The starting design is a 63-residue minibinder that rests its first and third helices against a winged helix-turn-helix domain-containing protein from Enterobacterales.

Target: MSPIEEIRFGEWRLYPALRLLLHRETAVQLTTRAFDVLLELIRAEGEPLSKDMLLTRVWGNEVVEENNLQAQISAIRRVLGKDRNLIVTEFGHGYRFAGILHHPSSSSSPQASPLVQSSALLTPLLGRG

Starting design: NDDEEAILQRLAIMLLRVIKSGDKALARRIEKGLARLERIRPNDPEFRRHIRNYREILREFAQ

Backbone model:
């Protein structure tokens, strides 16, 4: 069991439940709002998210101005440094994450043979010892 | 604030190390320490919410 979700892109690792972002094994600081914006963009998997959608998803029912979102995007880009182009502004469409994501569940399975993984093969097959 | 965010980040790193190590006894000790930390900061609801989330993660891991 993997008790904690990990998202990898380039030299970065992100742990949503721990609200933790690592670059080359070193923790990187983001405010709560910046982290939430980054995570929404990553979970959209390359689809643009509009400014209104990001404001609603991250700030909910709070009355906030769009320049608050711009500040969070700027903070994320600053943290990403030379990888700042992973956050793309789509004029008229909002922002998107342009990185290639690696998840255990989204990558090709090394178990190309599903026979061992079949739920139809019950405990007697595995417990034959 | 900046102090609280630094504390939460250090805790997140410690949680990650404990989870990777598989050390359930250490996870239980850390969870009790987080309960004490929550008491020290009773008037910061956002900080307390993050601490409660970390405690839940450790409890589920240590089961």
């Amino acid at each position: 069991m993997s008790p904690i979700e990990e998202i990898r892109f380039g030299e970065w690792r992100l742990y949503p439940a721990l609200r933790l972002l690592l670059h080359r094994e070193t923790a990187v600081q983001l405010t709560t709002r910046a982290f939430d914006v980054l995570l929404e963009l990553i979970r959209a998997e390359g689809e643009p998210l509009s400014k209104d959608m990001l404001l609603t998803r991250v700030w909910g029912n709070e009355v906030v101005e769009e320049n608050n979102l711009q500040a969070q995007i700027s903070a994320i880009r600053r943290v990403l440094g030379k990888d700042r182009n992973l956050i793309v502004t789509e004029f008229g469409h909002g922002y998107r994450f342009a990185g290639i994501l690696h998840h255990p569940s989204s990558s090709s399975s090394p178990q190309a043979s599903p026979l061992v993984q079949s739920s139809a093969l019950l405990t007697p097959l595995l417990g034959r010892g | 604030n900046d102090d609280e965010e630094a504390i939460l980040q250090r805790l997140a790193i410690m949680l990650l190390r404990v989870i990777k190590s598989g050390d359930k006894a250490l996870a239980r000790r850390i969870e009790k320490g987080l309960a004490r930390l929550e008491r020290i900061r009773p008037n910061d609801p956002e900080f307390r919410r993050h601490i409660r989330n970390y405690r839940e993660i450790l409890r589920e891991f240590a089961q």

On the binder's first helix, Gln9, Ala12, Ile13, Leu15 and Leu16 cover a target patch that includes Leu18, Leu20 and Ala27. On its third, His50, Asn53, Tyr54 and Ile57 meet target Ala17, Leu18 and Arg19. All structures and outcomes here are computed, not measured. Each trial edits the template, meaning the best design so far.

## Trial 1

Binder Glu5 and Ala6 graze the target around Gln29, while Ala12 sits against target Leu18 and Leu20. Is the E5S/A6T/A12W variant a weaker or stronger partner?

Far weaker, the prediction suggests, and the template stays. No reliable pose emerges. Tryptophan may be too bulky for alanine's place, though the other edits could contribute.

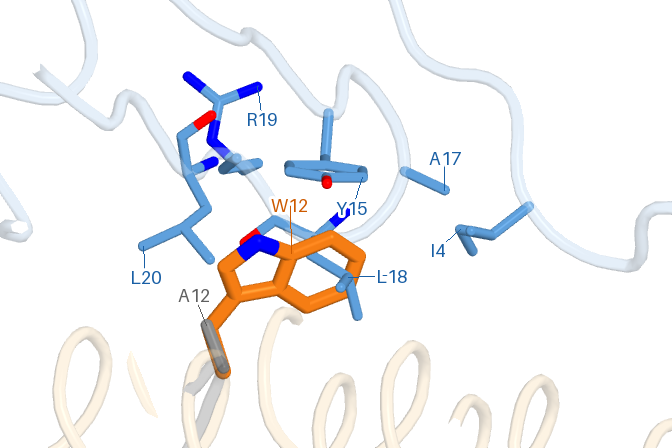
A12W overlaid on the template's pose, with the old side chain gray, the new one orange and target residues, including Leu18 and Leu20, blue. The close-ups each come from a single predicted structure, whose polar contacts are dashed; a bond that most other predictions lack is treated as absent in the text.

## Trial 2

Binder Ala12 and Leu15 both touch target Leu18, and His50 lies against target Arg19. How does A12S/L15Q/H50D change affinity?

It is predicted to lower it sharply, so the edits are dropped. The variant cannot be placed with confidence. Three polar replacements at once may cover this largely nonpolar patch poorly.

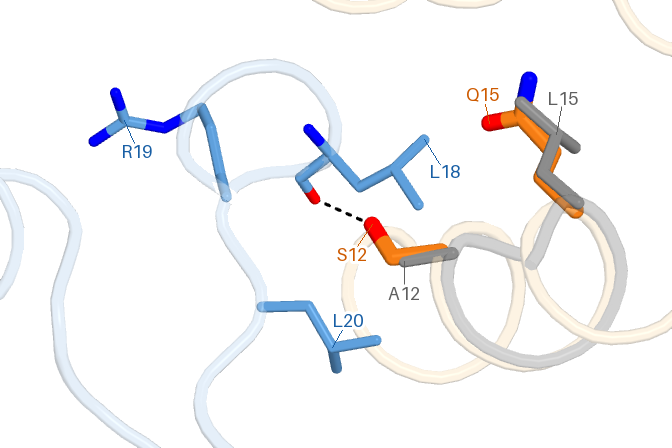
A12S and L15Q beside target Leu18, Arg19 and Leu20.

## Trial 3

Binder Gln9 touches target Ala27 and hydrogen-bonds to the Val28 backbone; binder Tyr54 touches target Leu18 and bonds to its backbone. Is Q9M/Y54W expected to increase affinity?

No; a decrease is expected, and the template stands. Met9 touches target Ala27 and Gln29 without the hydrogen bond, Trp54 bonds to the target's Ala17 backbone, and the pose shifts. The lost bond or the shift may be responsible, but neither edit can be singled out.

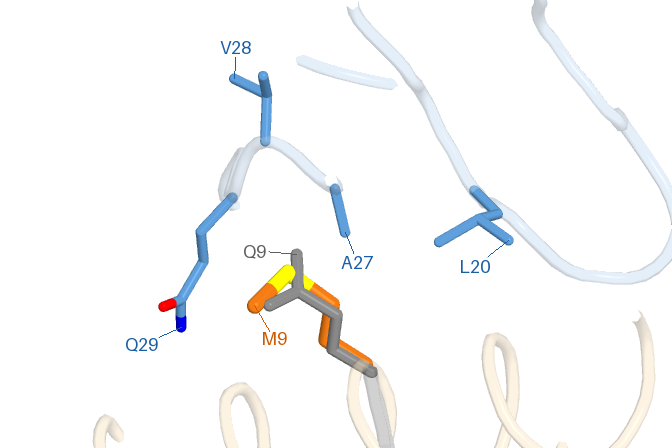
Q9M with target Leu20, Ala27, Val28 and Gln29.

## Trial 4

Binder Gln9 meets target Ala27 and Val28, and His50 meets target Arg19. Does binding get worse or better with Q9F/H50I?

Better, by prediction, and this becomes the template. Phe9 spreads over target Leu20, Ala27, Val28 and Gln29, while Ile50 keeps the Arg19 contact. Binder Glu5 gains hydrogen bonds to target Thr32 and Ile19 reaches target Leu18, although binder Ala12 leaves Leu18 and Ile13 leaves Leu20. Broader packing and the new bonds plausibly outweigh the loss of glutamine's backbone bond.

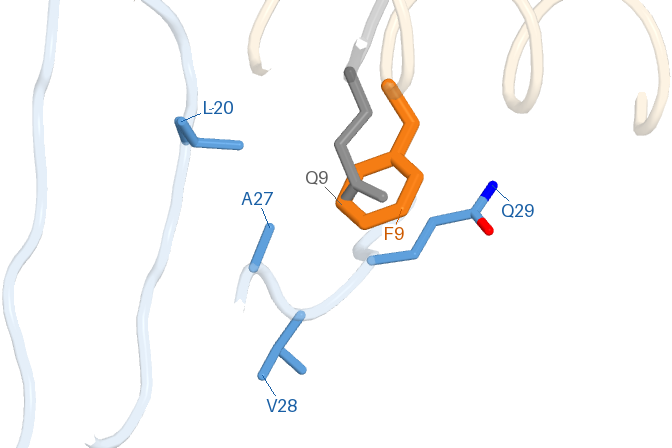
Q9F with target Leu20, Ala27, Val28 and Gln29.

## Trial 5

Binder Ala6 brushes target Gln29, Ala12 rests on target Leu20, and Ser21 has no lasting contact. Is the A6S/A12S/S21R variant a weaker or stronger partner?

Apparently neither, as modelled, so the template is kept. Both serines retain the alanines' contacts, and Arg21 finds no steady partner. Serine seems small enough to stand in at either site.

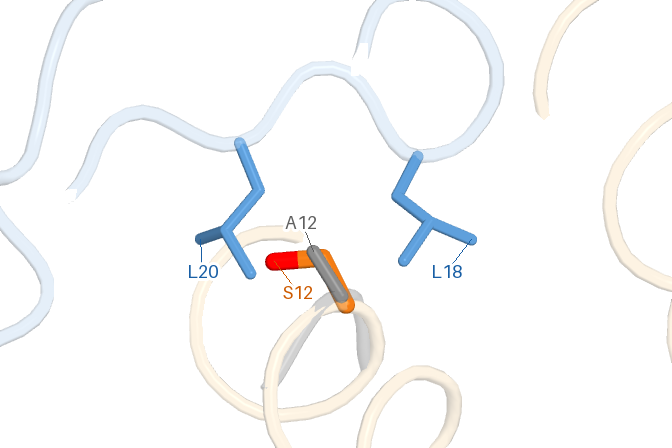
A12S next to target Leu18 and Leu20.

## Trial 6

Binder Leu15 lies against target Leu18, while Ala25 in the second helix and Asp44 in a loop are off the interface. How does L15T/A25R/D44A change affinity?

It lowers the computed affinity, and the edits are set aside. Thr15 still touches Leu18, and the other two stay uninvolved. Binder Phe61 loses target Met1, and Glu46 moves away from the like-charged target Asp36. The shorter, more polar threonine may cover Leu18 less well, though indirect effects of the other edits are possible.

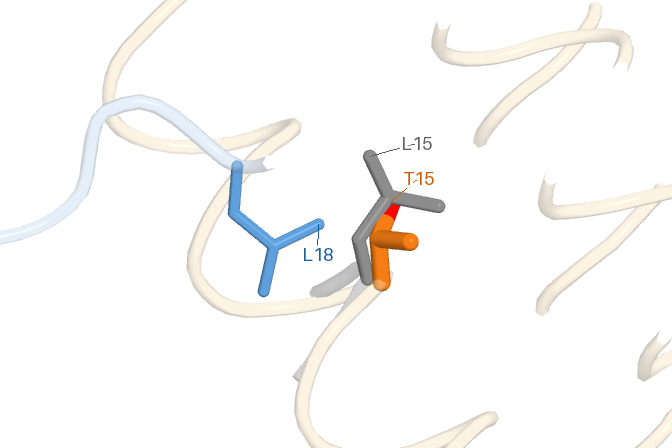
L15T beside target Leu18.

## Trial 7

Binder Ala12 touches target Leu20, Met14 has no steady contact, and Tyr54 bonds to the target's Leu18 backbone. Is A12S/M14Q/Y54W expected to increase affinity?

Yes, an increase is expected, and all three edits enter the template. Ser12 keeps target Leu20, and Gln14 stays off the interface. Trp54 hydrogen-bonds to the target's Ala17 backbone and lies across Leu18 and Arg19. Binder Glu46 gains a salt bridge to Arg19, while Phe9 loses target Leu20 and Phe61 loses target Met1.

The larger ring may help by combining a backbone bond with wider packing. Y54W also appeared in the unfavorable trial 3, so its company seems to matter.

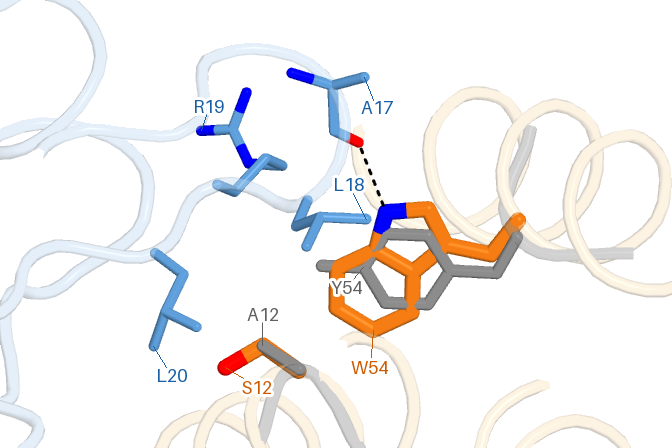
Y54W and A12S with target Ala17, Leu18, Arg19 and Leu20.

## Trial 8

Binder Ile13 rests on target Ala27, and Ala62, near the chain's end, has no regular partner. Does binding get worse or better with I13V/A62L?

Most likely neither, the prediction says, and the template is unchanged. Val13 only skims target Leu20 and Ala27, and Leu62 adds no contact. Close packing at position 13 seems to contribute little.

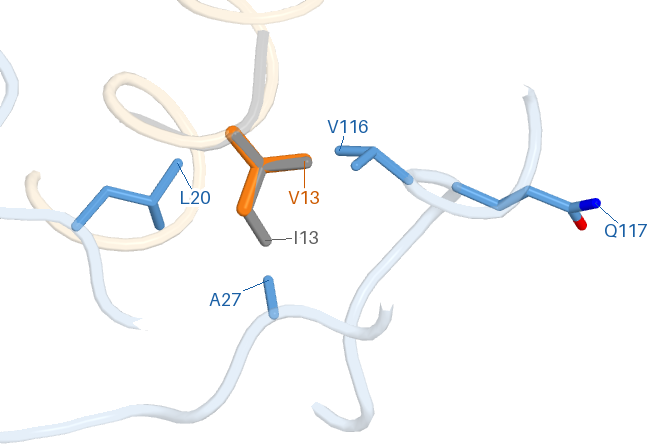
I13V near target Leu20 and Ala27, with the old binder overlaid on the new pose.

## Trial 9

Binder Ala6 and Leu8 lightly touch target Gln29 and Thr32, respectively. Is the A6S/L8I variant a weaker or stronger partner?

Neither, it appears from the modelling, so the template stays. Ser6 remains marginal, Ile8 settles against Thr32, and binder Glu46 loses its salt bridge to target Arg19. The gain and loss may cancel, or both may be minor.

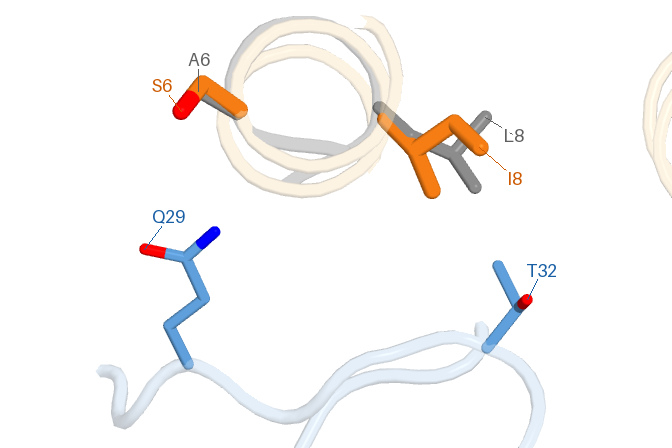
L8I and A6S with target Gln29 and Thr32.

## Trial 10

Binder Ile13 touches target Ala27, Ser21 is off the interface, and Trp54 spans target Ala17 to Arg19. How does I13V/S21R/W54Y change affinity?

It probably lowers it, going by the prediction, and the template holds. Val13 makes only glancing contact and Arg21 none that lasts. Tyr54 bonds to the target's Leu18 backbone but misses Arg19, which also loses its salt bridge. Binder Phe9 and Leu16 pick up target Leu20 and Leu22, respectively. Since I13V and S21R were both in neutral variants, losing tryptophan is the likeliest cause.

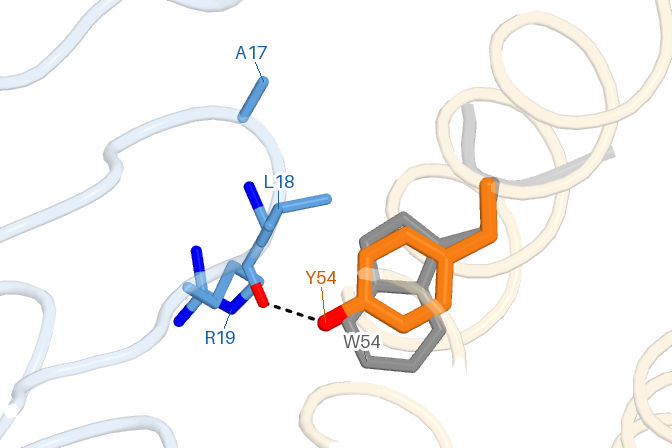
W54Y with target Ala17, Leu18 and Arg19.

## Trial 11

Binder Asn1, at the chain's start, and Leu26, in the second helix, lack steady contacts; Trp54 bonds to target Ala17 and covers Leu18 and Arg19. Is N1S/L26Y/W54Y expected to increase affinity?

No; a decrease is expected, and nothing is carried forward. Ser1 and Tyr26 stay off the interface, and Tyr54, Phe9 and Leu16 behave as in trial 10. This time the salt bridge survives, which suggests that tryptophan's own contacts make the difference.

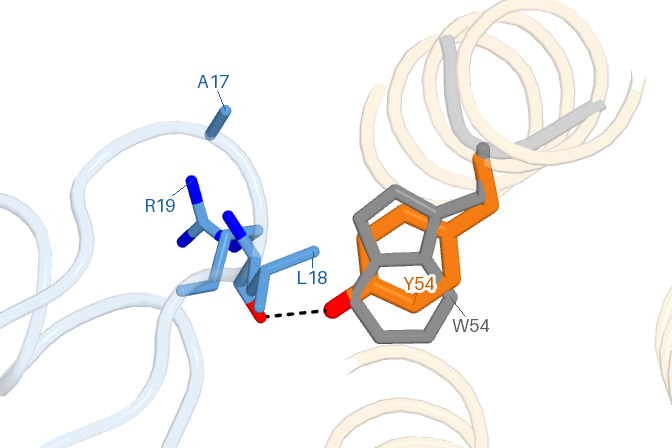
W54Y beside target Ala17, Leu18 and Arg19.

## Trial 12

Along the binder's third helix, Trp54 covers target Ala17 to Arg19, Ile57 touches target Ala17, and Phe61 lies on target Pro3 and Ile4. Does binding get worse or better with W54M/I57F/F61A?

Much worse, as computed, and the template is retained. Met54 keeps only Arg19, and Ala61 loses touch with the target. Phe57 reaches target Ile4, Ala17 and Leu18, Phe9 regains target Leu20, and Ser12 bonds to the target's Leu18 backbone, while the salt bridge goes. These gains apparently cannot replace two aromatic side chains and tryptophan's hydrogen bond.

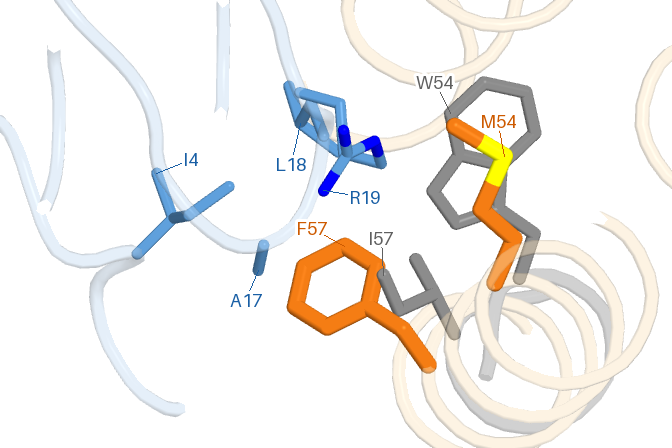
W54M and I57F with target Ile4, Ala17, Leu18 and Arg19.

## Trial 13

Binder Phe9 lies along the target's Ala27 to Gln29 loop, and Ile50 leans on target Arg19. Is the F9E/I50A variant a weaker or stronger partner?

Far weaker in the prediction, so the template stays. No dependable pose is found. Swapping a ring for a charge while shortening position 50 probably strips packing from both helices.

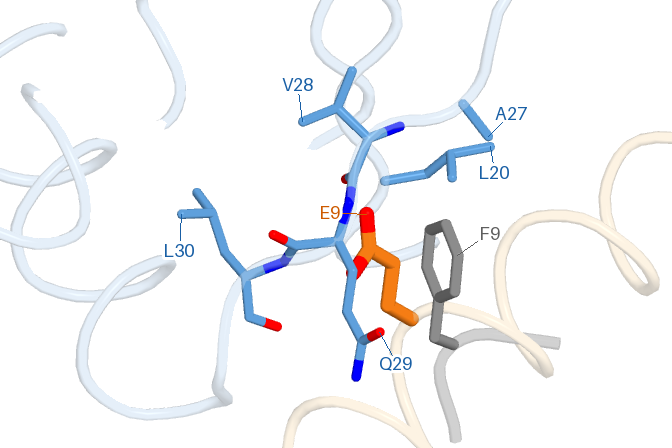
F9E overlaid on the template's pose, near target Leu20 and Ala27 to Leu30.

## Trial 14

Binder Phe9 covers that same loop, Leu16 nestles among target Tyr15, Leu18 and Leu20, and Ile50 meets target Arg19. How does F9K/L16Q/I50V change affinity?

It is expected to lower it greatly, and the edits are discarded. The pose is too uncertain to give contacts. Charged and polar replacements at positions 9 and 16 likely suit the nonpolar surface poorly, though each edit's share is unknown.

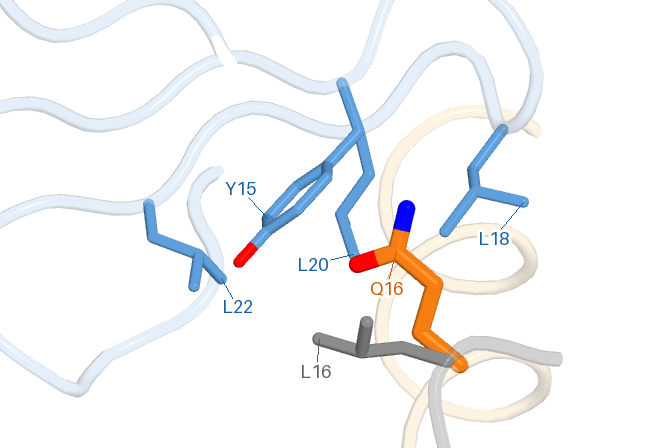
L16Q overlaid on the template's pose, with target Tyr15, Leu18, Leu20 and Leu22.

## Trial 15

Binder Phe9 spans target Ala27 to Gln29, and Trp54 spans target Ala17 to Arg19. Is F9Q/W54F expected to increase affinity?

No; a large decrease is expected, leaving the template in place. Gln9 bonds to the target's Val28 backbone and touches Gln29, while Phe54 keeps only target Leu18. Binder Ser12 gains a bond to the Leu18 backbone, but Glu5 loosens its hold on target Thr32 and Glu46 loses its salt bridge. Reduced packing at both sites probably matters, as may a ring at 54 that cannot donate a hydrogen bond.

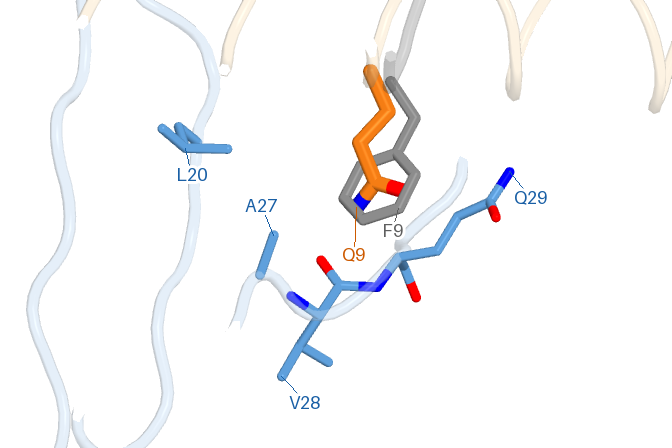
F9Q with target Leu20, Ala27, Val28 and Gln29.

## Trial 16

Binder Leu8 just reaches target Thr32, and Phe9 rests on target Ala27 to Gln29. Does binding get worse or better with L8E/F9W?

Far worse, according to the prediction, and neither edit is kept. Glu8 forms a salt bridge with target Arg19, and Trp9 keeps the loop contacts and bonds to the target's Val28 backbone. However, binder Glu46 loses Arg19, and Glu5 loses its packing and backbone bond at target Thr32. The new contacts may displace older ones, but they do not readily explain so large a drop.

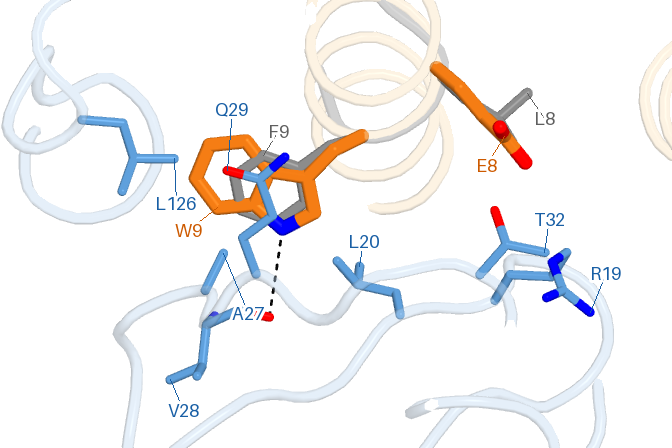
F9W and L8E near target Arg19, Ala27 to Gln29 and Thr32, with the old binder overlaid on the new pose.

## The best design

The template from trial 7, carrying Q9F/A12S/M14Q/H50I/Y54W, is the best overall and is predicted to bind far better than the start.

Final design: NDDEEAILFRLSIQLLRVIKSGDKALARRIEKGLARLERIRPNDPEFRRIIRNWREILREFAQ

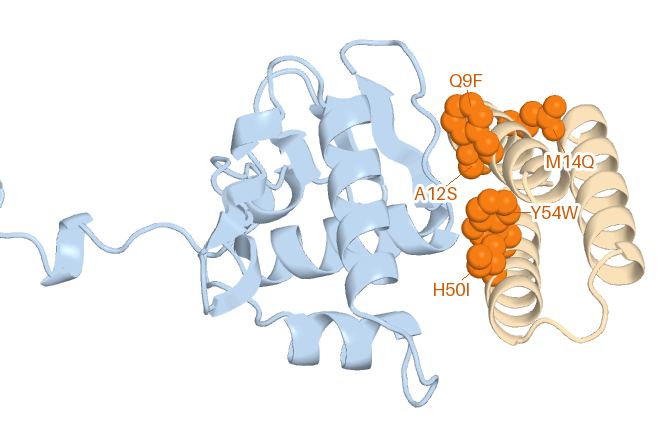
The whole final complex, with the target pale blue, the binder pale orange and side chains that differ from the start as orange spheres.

## What does this target want from a binder?

On the binder's first helix, the predictions favor phenylalanine at 9 against the target's Ala27 to Gln29 loop, a small alanine or serine at 12 against target Leu20, and leucines at 15 and 16 around target Leu18. Binder Glu5 adds hydrogen bonds to target Thr32, while binder positions 6, 8 and 13 tolerate conservative edits.

On the third helix, with Phe9 and Ile50 in place, they favor tryptophan at 54, which bonds to the target's Ala17 backbone and covers Leu18 and Arg19. Nonpolar side chains at binder positions 50, 57 and 61 extend the packing from target Arg19 to Pro3 and Ile4.

Because the edits came in groups, these preferences are inferences. The predictions argue against bulk at 12, polar or charged residues at 9, 15 and 16, smaller side chains at 50, 54 and 61, and glutamate at 8 paired with tryptophan at 9.